# Editing a minibinder against the ICEBs1 excisionase

Our target was the ICEBs1 excisionase from Bacillales.

Target sequence: MSNTRHFYDAKDVSLILGVSERTAYYRIQEMNKELKSKGYYAEQGKIPKLYFHEKYPFIPKSEEAISK

Starting minibinder: GMEEAADRIYRELFEEYKPEIEELKRRVEELGGTPELQRALRDAVEDVSVDIASKLWDRVRAEFGLSPEERAELRRLVFREMRDARRELFRLIQ

Co-folded model of the target and the binder:
Amino acid sequence: MSNTRHFYDAKDVSLILGVSERTAYYRIQEMNKELKSKGYYAEQGKIPKLYFHEKYPFIPKSEEAISK
Amino acid sequence: GMEEAADRIYRELFEEYKPEIEELKRRVEELGGTPELQRALRDAVEDVSVDIASKLWDRVRAEFGLSPEERAELRRLVFREMRDARRELFRLIQ
């Protein structure tokens, strides 16, 4: 597991959004499709934190709001 | 204000998604309500709650020119509403 400082994986996204890991993989896949279409690097199963927070601006970056 | 608009828009969005979740529940029951189907129904509730939050964010911002402080407050409100939507939708499938 490399570059975890700059990326969320499906487990991270699942915890942050409160969705299943399967749903999180799907959402990461869609965001990565968008990144690839813009010419950016996209690694399967991970999403850059910066891009995630652009797509979900209501989610706090400090992750302090990961609660029920 | 913004909070009143957010409450109104939240209720509109909830009513838009409610029939879809109710139909999925009926379909799951028709197919025998297996543990796999029940998990898929819960996944759909979780996913819809995220969609509600995303649309709530977009619609409130479209109605208001928000200061940075108001956008920060909206962010906190929308995140909370996402969790409330999840809770209410789970009640529908109990």
């Amino acid at each position: 597991m490399s570059n975890t400082r700059h990326f969320y994986d499906a487990k991270d996204v699942s915890l942050i959004l409160g969705v299943s890991e399967r749903t999180a993989y799907y959402r990461i896949q869609e965001m990565n499709k968008e990144l690839k279409s813009k010419g950016y690097y996209a690694e399967q199963g991970k999403i850059p934190k910066l891009y995630f927070h652009e797509k979900y601006p209501f989610i706090p970056k400090s992750e302090e709001a990961i609660s029920k | 204000g913004m909070e009143e608009a957010a409450d109104r828009i939240y209720r509109e969005l909830f009513e838009e998604y409610k029939p879809e979740i109710e139909e999925l529940k009926r379909r799951v029951e028709e197919l025998g309500g297996t543990p796999e189907l029940q998990r898929a129904l819960r996944d759909a509730v979780e996913d819809v709650s995220v969609d509600i939050a995303s649309k709530l964010w977009d619609r409130v911002r479209a109605e208001f020119g928000l200061s940075p402080e108001e956008r920060a407050e909206l962010r906190r409100l929308v995140f909370r509403e996402m969790r409330d939507a999840r809770r209410e939708l789970f009640r529908l499938i109990q």

Every structure here was computed, and every verdict on binding came from a prediction about the interface rather than a measurement.

## D47N, V78E and R83A

We began with D47N, V78E and R83A together. On the binder's second helix, Asp47 lay against the target's Thr23 and held its Arg27 through a salt bridge and a backbone hydrogen bond. On the third helix, Val78 rested on target Phe58, and Arg83 grazed target Ile66.

Against the starting sequence, our first working design, the variant lost heavily on predicted affinity. It could not be placed reliably on the target. Removing a charge opposite arginine and adding one beside an aromatic ring were both plausible costs, but the trial could not separate the edits.

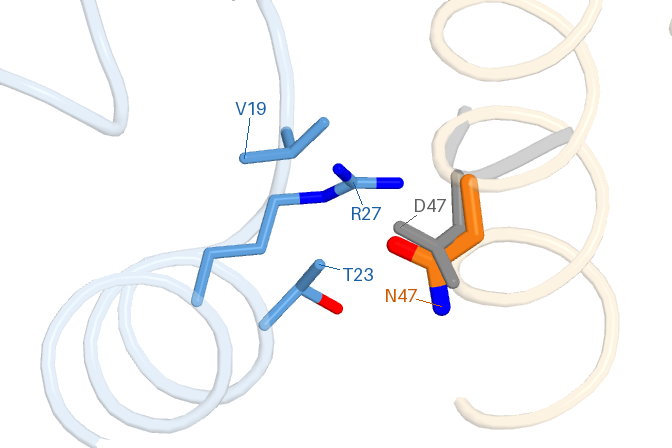
D47N near target Val19, Thr23 and Arg27, with the variant laid onto the earlier pose; close-ups show the old side chain in gray, the new in orange and target residues in blue. In every panel, a dashed line is a polar contact in that particular model; the description keeps to bonds found in a majority of the models.

## R39K

Next came R39K, at a position on the binder's second helix with no persistent target contact.

The edit appeared to have essentially no effect on predicted binding. Lysine made no lasting contact either and kept the positive charge, so presumably little had changed. We stayed with the starting design.

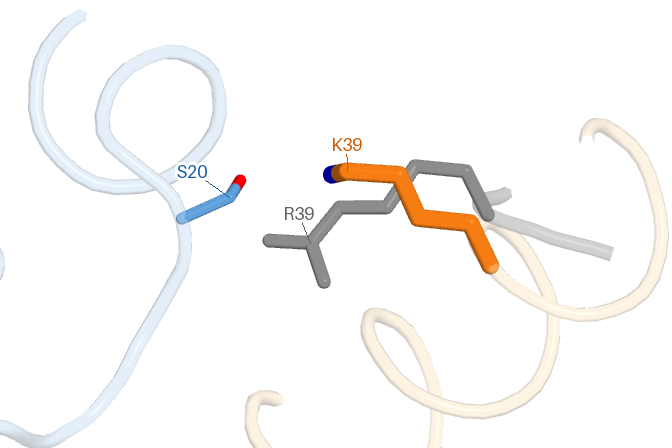
R39K, shown with target Ser20.

## V50E

V50E changed a valine on the binder's second helix that nestled against the target's Leu17, Arg27 and Tyr56.

Computationally, the variant bound unfavorably compared with the working design, and its pose was uncertain. You might have expected glutamate to pair with Arg27. But leucine, tyrosine and the stem of an arginine make largely nonpolar surroundings, where burying a charge was probably costly.

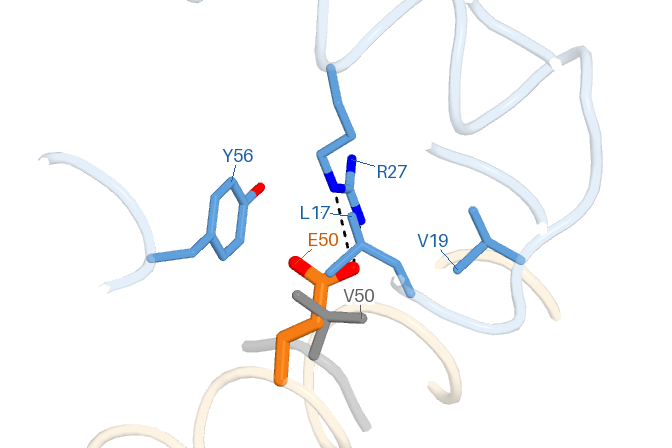
V50E among target Leu17, Val19, Arg27 and Tyr56.

## D43Q, W57I and M82V

This trial combined D43Q, W57I and M82V. The binder's Trp57, on the second helix, lay against target Pro57 and Phe58. Its Asp43 only brushed target Ser20 and Thr23, and its Met82 lightly touched target Leu17, Phe58 and Ile59.

In our computational screen, the combination was predicted to weaken binding sharply. No dependable pose emerged. Isoleucine lacks tryptophan's broad face for covering proline and phenylalanine rings, a possible explanation, though the other edits may have contributed.

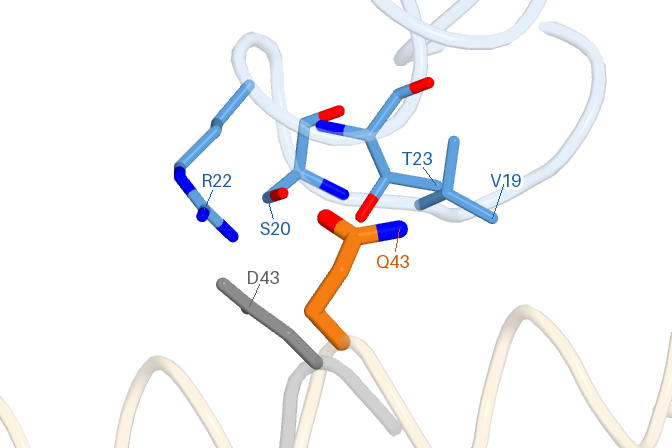
D43Q near target Val19, Ser20, Arg22 and Thr23, with the variant laid onto the earlier pose.

## V50F and F79Y

V50F enlarged the binder residue facing target Leu17, Arg27 and Tyr56. F79Y added a hydroxyl to a third-helix ring that sat on target Ile59.

The variant's modelled grip on the target loosened, and we had no trustworthy structure to inspect. Phenylalanine may have crowded a space suited to valine, or the hydroxyl may have been unwelcome against isoleucine.

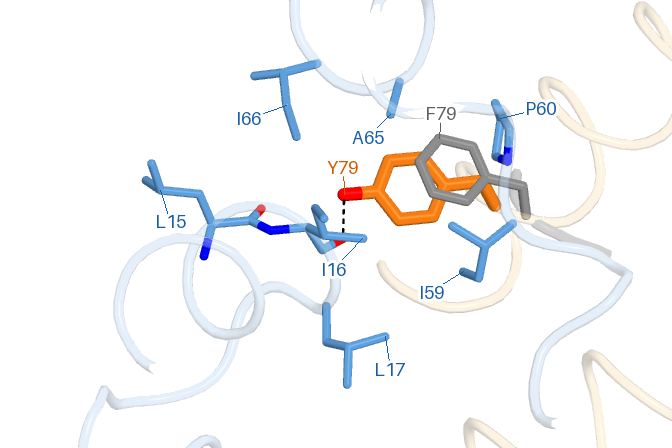
F79Y with target Leu15, Ile16, Leu17, Ile59, Pro60, Ala65 and Ile66.

## D43Y and M82H

D43Y and M82H put rings at two lightly engaged binder positions: Asp43 by target Ser20 and Thr23, and Met82 by target Leu17, Phe58 and Ile59.

Against the working design, this variant lost on predicted affinity, with its placement unresolved. Histidine is more polar and less flexible than methionine and may have suited those greasy neighbors poorly, though tyrosine's bulk was another candidate.

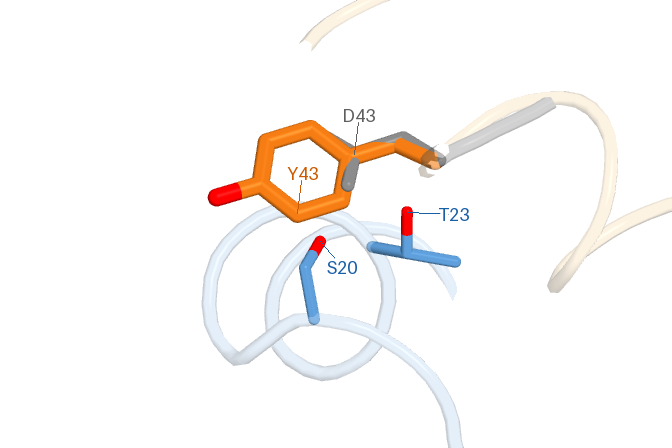
D43Y beside target Ser20 and Thr23, with the variant laid onto the earlier pose.

## L24K

L24K took us to the binder's first helix, replacing a leucine that had no regular contact with the target.

The edit appeared to improve predicted binding, and the variant became the working design. Lysine did not engage the target either, so contacts could not explain the gain. An indirect effect on the binder's helices was one possibility.

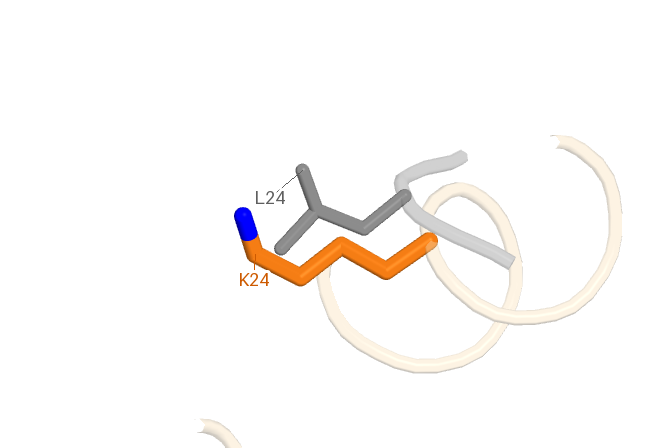
L24K, with no target residue close enough to be drawn.

## E46N and V50F

With Lys24 in place, we came to E46N and V50F. The binder's Glu46, on the second helix, leaned on target Val19, while its Val50 still met target Leu17, Arg27 and Tyr56.

Computationally, the variant bound very unfavorably compared with the working design, and no clear pose was found. V50F had now appeared in two losing combinations, consistent with crowding. It was never tested alone, however, and the shorter asparagine might also have given up packing on Val19.

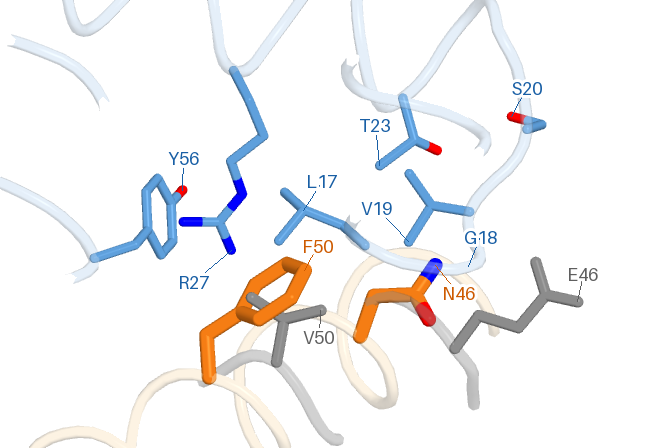
V50F and E46N with target Leu17, Gly18, Val19, Ser20, Thr23, Arg27 and Tyr56.

## E69D

E69D shortened an acidic side chain on the binder's third helix that had no sustained target contact.

Our screen predicted that it would leave binding about unchanged. Aspartate kept the charge and likewise stayed out of the interface, which probably explained the tie. The edit was not carried forward.

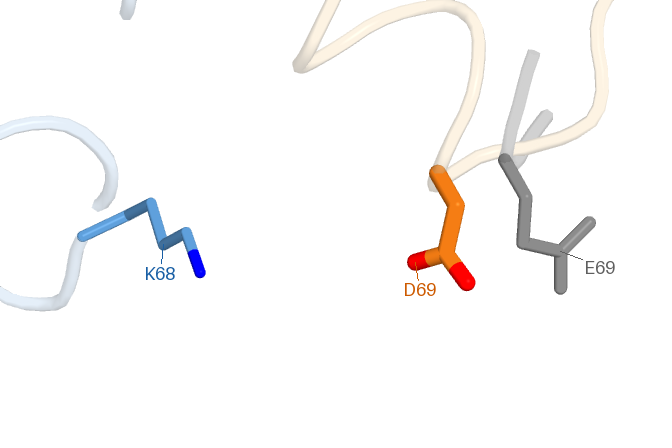
E69D, shown with target Lys68.

## D47V and E69D

Now E69D, away from the interface, was paired with D47V. The binder's Asp47 had been resting on target Thr23 and forming a salt bridge with target Arg27.

The predicted grip loosened dramatically. Val47 made only glancing contact with Arg27, and the binder's Val50 lost its packing on that arginine too. Elsewhere, binder Asp43 gained a salt bridge to target Arg22 and binder Glu46 a hydrogen bond to target Ser20, while binder Arg39 came close to the like-charged Arg22.

Because E69D alone had been neutral, D47V was the likely cause. Both replacements tried at position 47 removed its charge, and both came with large losses, suggesting that Arg27 needed this acidic partner.

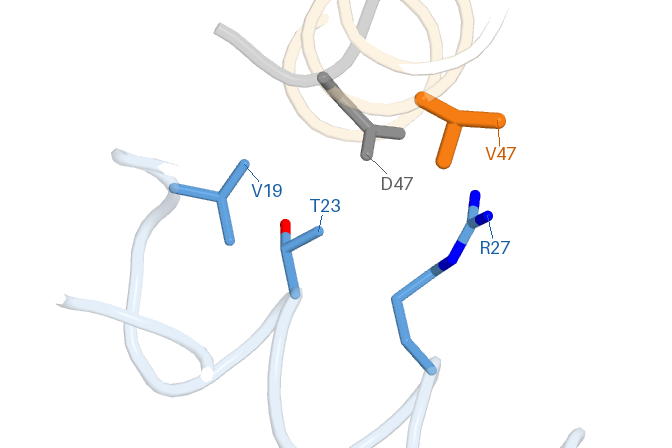
D47V facing target Val19, Thr23 and Arg27.

## S54P and R86K

S54P replaced a serine on the binder's second helix that skimmed target Tyr56 and Phe58. R86K changed a third-helix arginine that lay on target Gly18 and hydrogen-bonded to the backbone of target Leu17.

Against the working design, the variant lost on predicted affinity. Pro54 packed against Phe58, and Lys86 bonded to the Gly18 backbone but no longer packed there. The new contacts of binder Arg39, Asp43 and Glu46 from the previous trial reappeared. Proline may have strained the helix, and lysine lacks arginine's flat tip for lying against a loop; either could have mattered.

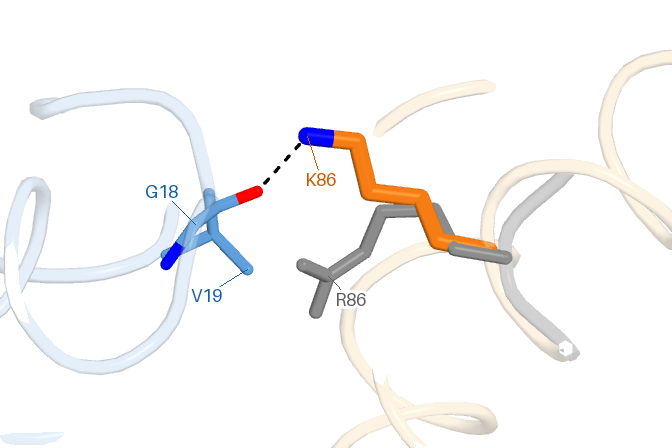
R86K near target Gly18 and Val19, with the old binder laid onto the new pose.

## R75W

R75W changed an arginine on the binder's third helix that hydrogen-bonded to the backbone of target Pro57 and lay against target Phe58.

The edit appeared to impair predicted binding. Yet tryptophan reached widely, bonding to the Phe58 backbone and covering target Phe58, Ile59 and Pro60. Meanwhile, binder Arg86 lost its bond to target Leu17. Perhaps the rigid ring was too bulky for the helix to seat comfortably; touching more of the target did not guarantee a better fit.

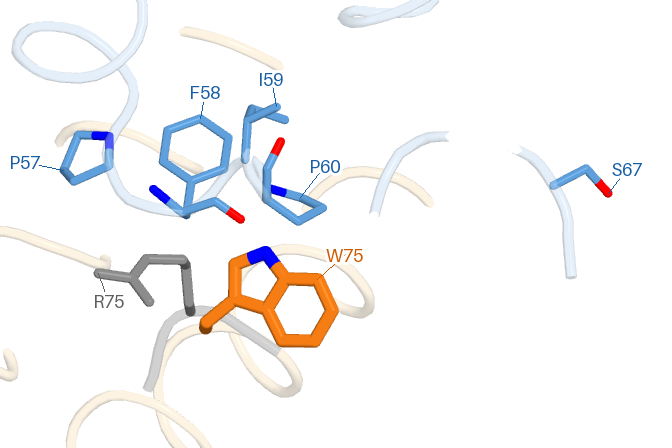
R75W with target Pro57, Phe58, Ile59, Pro60 and Ser67.

## E46F, S54G and W57Y

E46F, S54G and W57Y all fell on the binder's second helix. Glu46 had leaned on target Val19, Ser54 had brushed target Tyr56 and Phe58, and Trp57 had covered target Pro57 and Phe58.

Computationally, this variant bound unfavorably compared with the working design. Phe46 and Tyr57 kept their predecessors' partners, and Gly54 still grazed Phe58, so the contacts explained little. Glycine's tendency to destabilize helices or tyrosine's smaller ring might have contributed.

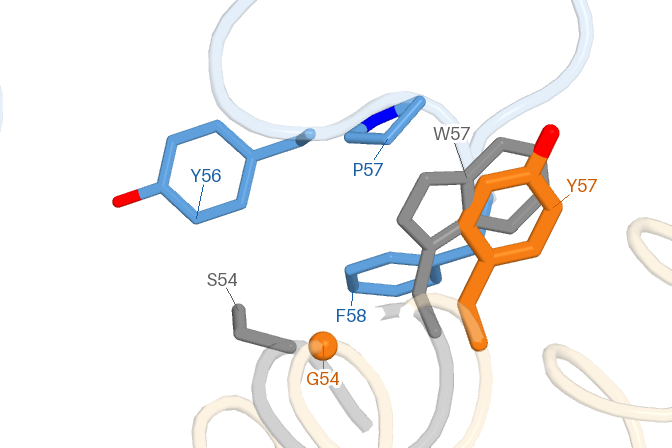
W57Y and S54G beside target Tyr56, Pro57 and Phe58.

## V50E and R76I

V50E returned, again replacing the binder valine against target Leu17, Arg27 and Tyr56. With it came R76I, at a third-helix position without steady target contact.

Our screen predicted that the pair would weaken binding severely, and it yielded no reliable pose. That fitted the earlier suggestion that charge was unwelcome at position 50. We could not assign the larger loss to R76I, because the working design had changed too.

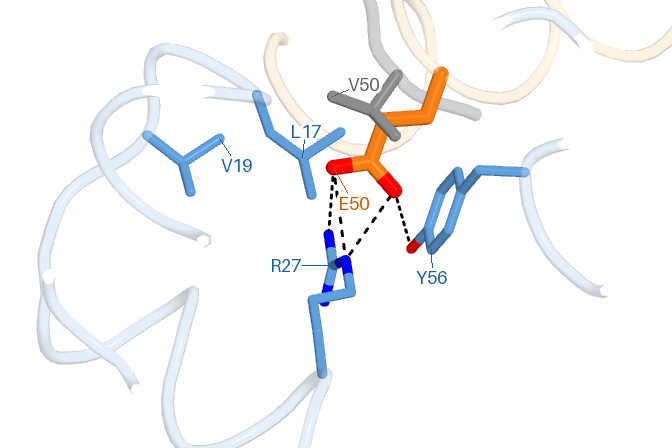
V50E surrounded by target Leu17, Val19, Arg27 and Tyr56.

## V45A and R75A

V45A and R75A each trimmed a binder side chain to alanine. Val45, on the second helix, had no consistent target contact, whereas Arg75 bonded to the target's Pro57 backbone and rested on its Phe58.

The modelled grip tightened greatly, and both edits entered the working design. Ala45 stayed clear of the target. Ala75 still packed on Phe58, although the Pro57 bond was gone, as was the bond from binder Arg86 to target Leu17.

Those same bonds had vanished with R75W, so their loss alone probably did not explain that result. A small residue may have let the helix settle against the target's loop. Alanine also favors helices more than valine does, so V45A may have shared the credit.

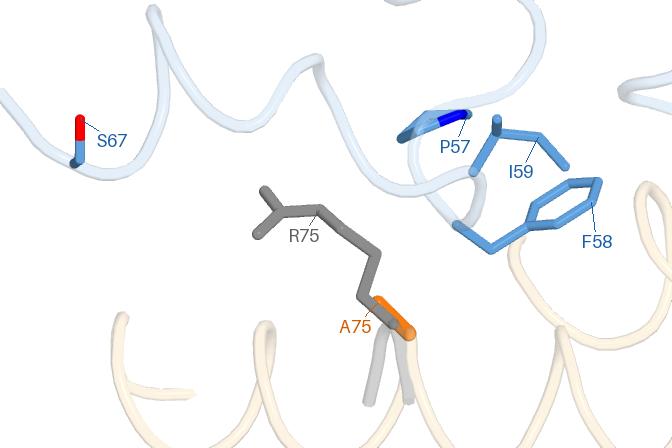
R75A with target Pro57, Phe58, Ile59 and Ser67.

## R86Q

R86Q removed the charge from the binder's Arg86, which by now both lay on target Gly18 and bonded to its backbone.

Against the working design, the variant lost on predicted affinity. Glutamine preserved the hydrogen bond but not the packing. Binder Phe79 also lost contact with target Pro60, while binder Asp43 gained a bond to target Ser20. As with lysine, a backbone bond apparently could not replace arginine's close fit over glycine.

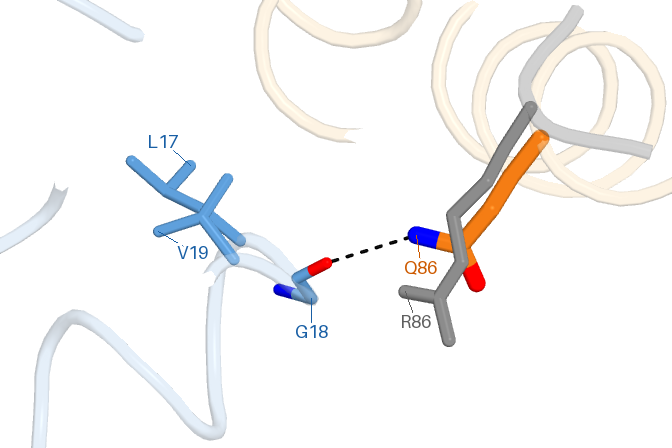
R86Q beside target Leu17, Gly18 and Val19.

## D51T, G65R and F90R

D51T replaced an aspartate on the binder's second helix that formed a salt bridge with target Arg27. G65R, in a binder loop, and F90R, on the third helix, changed residues with no lasting target contact.

Together, the edits appeared to improve predicted binding, and all were kept. Thr51 hydrogen-bonded to Arg27, binder Asp43 gained a bond to target Ser20, and neither new arginine engaged the target. With binder Asp47 still supplying a negative charge, a neutral polar partner at position 51 was apparently enough. Which edit drove the gain remained unknown.

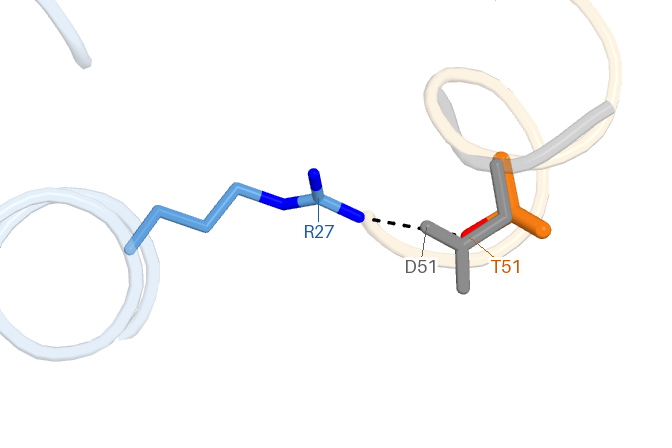
D51T facing target Arg27.

## The resulting design

That last variant was the best overall, carrying L24K, V45A, D51T, G65R, R75A and F90R. It was predicted to bind far better than the start, with a confidently modelled interface.

Final sequence: GMEEAADRIYRELFEEYKPEIEEKKRRVEELGGTPELQRALRDAAEDVSVTIASKLWDRVRAEFRLSPEERAELARLVFREMRDARRELRRLIQ

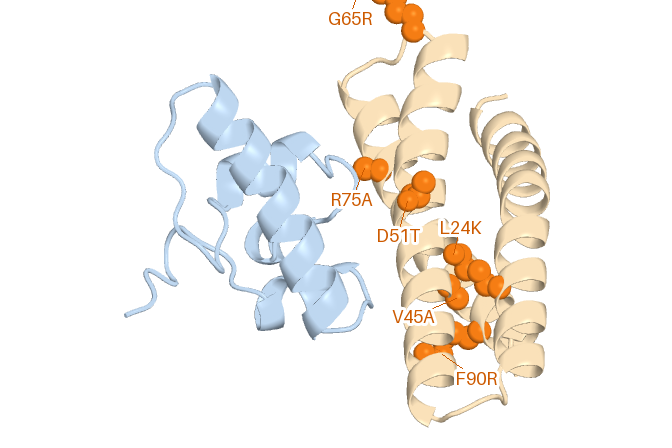
The final complex, with the target in pale blue, the binder in pale orange and side chains that differ from the start as orange spheres.

## What the predictions favored

So what did this target want? At its Arg27, the predictions favored an acidic partner at binder position 47, while a neutral hydrogen-bonding threonine served at 51. Position 50 favored a compact, nonpolar valine against target Leu17, Arg27 and Tyr56.

Along the target's loop from Pro57 to Pro60, they favored hydrophobic cover from the binder: a broad Trp57 over Pro57 and Phe58, small Ala53, Ala75 and Val78 against Phe58, and Phe79 and Met82 on Ile59. At the other loop, they favored binder Arg86 lying over target Gly18, with binder Asp43 and Glu46 bonding to target Ser20. Many of these preferences rested on combined edits or retained contacts rather than isolated tests.

The predictions argued against removing the charge at binder position 47, putting charge or probably bulk at 50, placing a large ring at 75, and replacing Arg86. They also cautioned, less firmly, against shrinking the binder's Trp57 or putting proline or glycine into its helix at 54.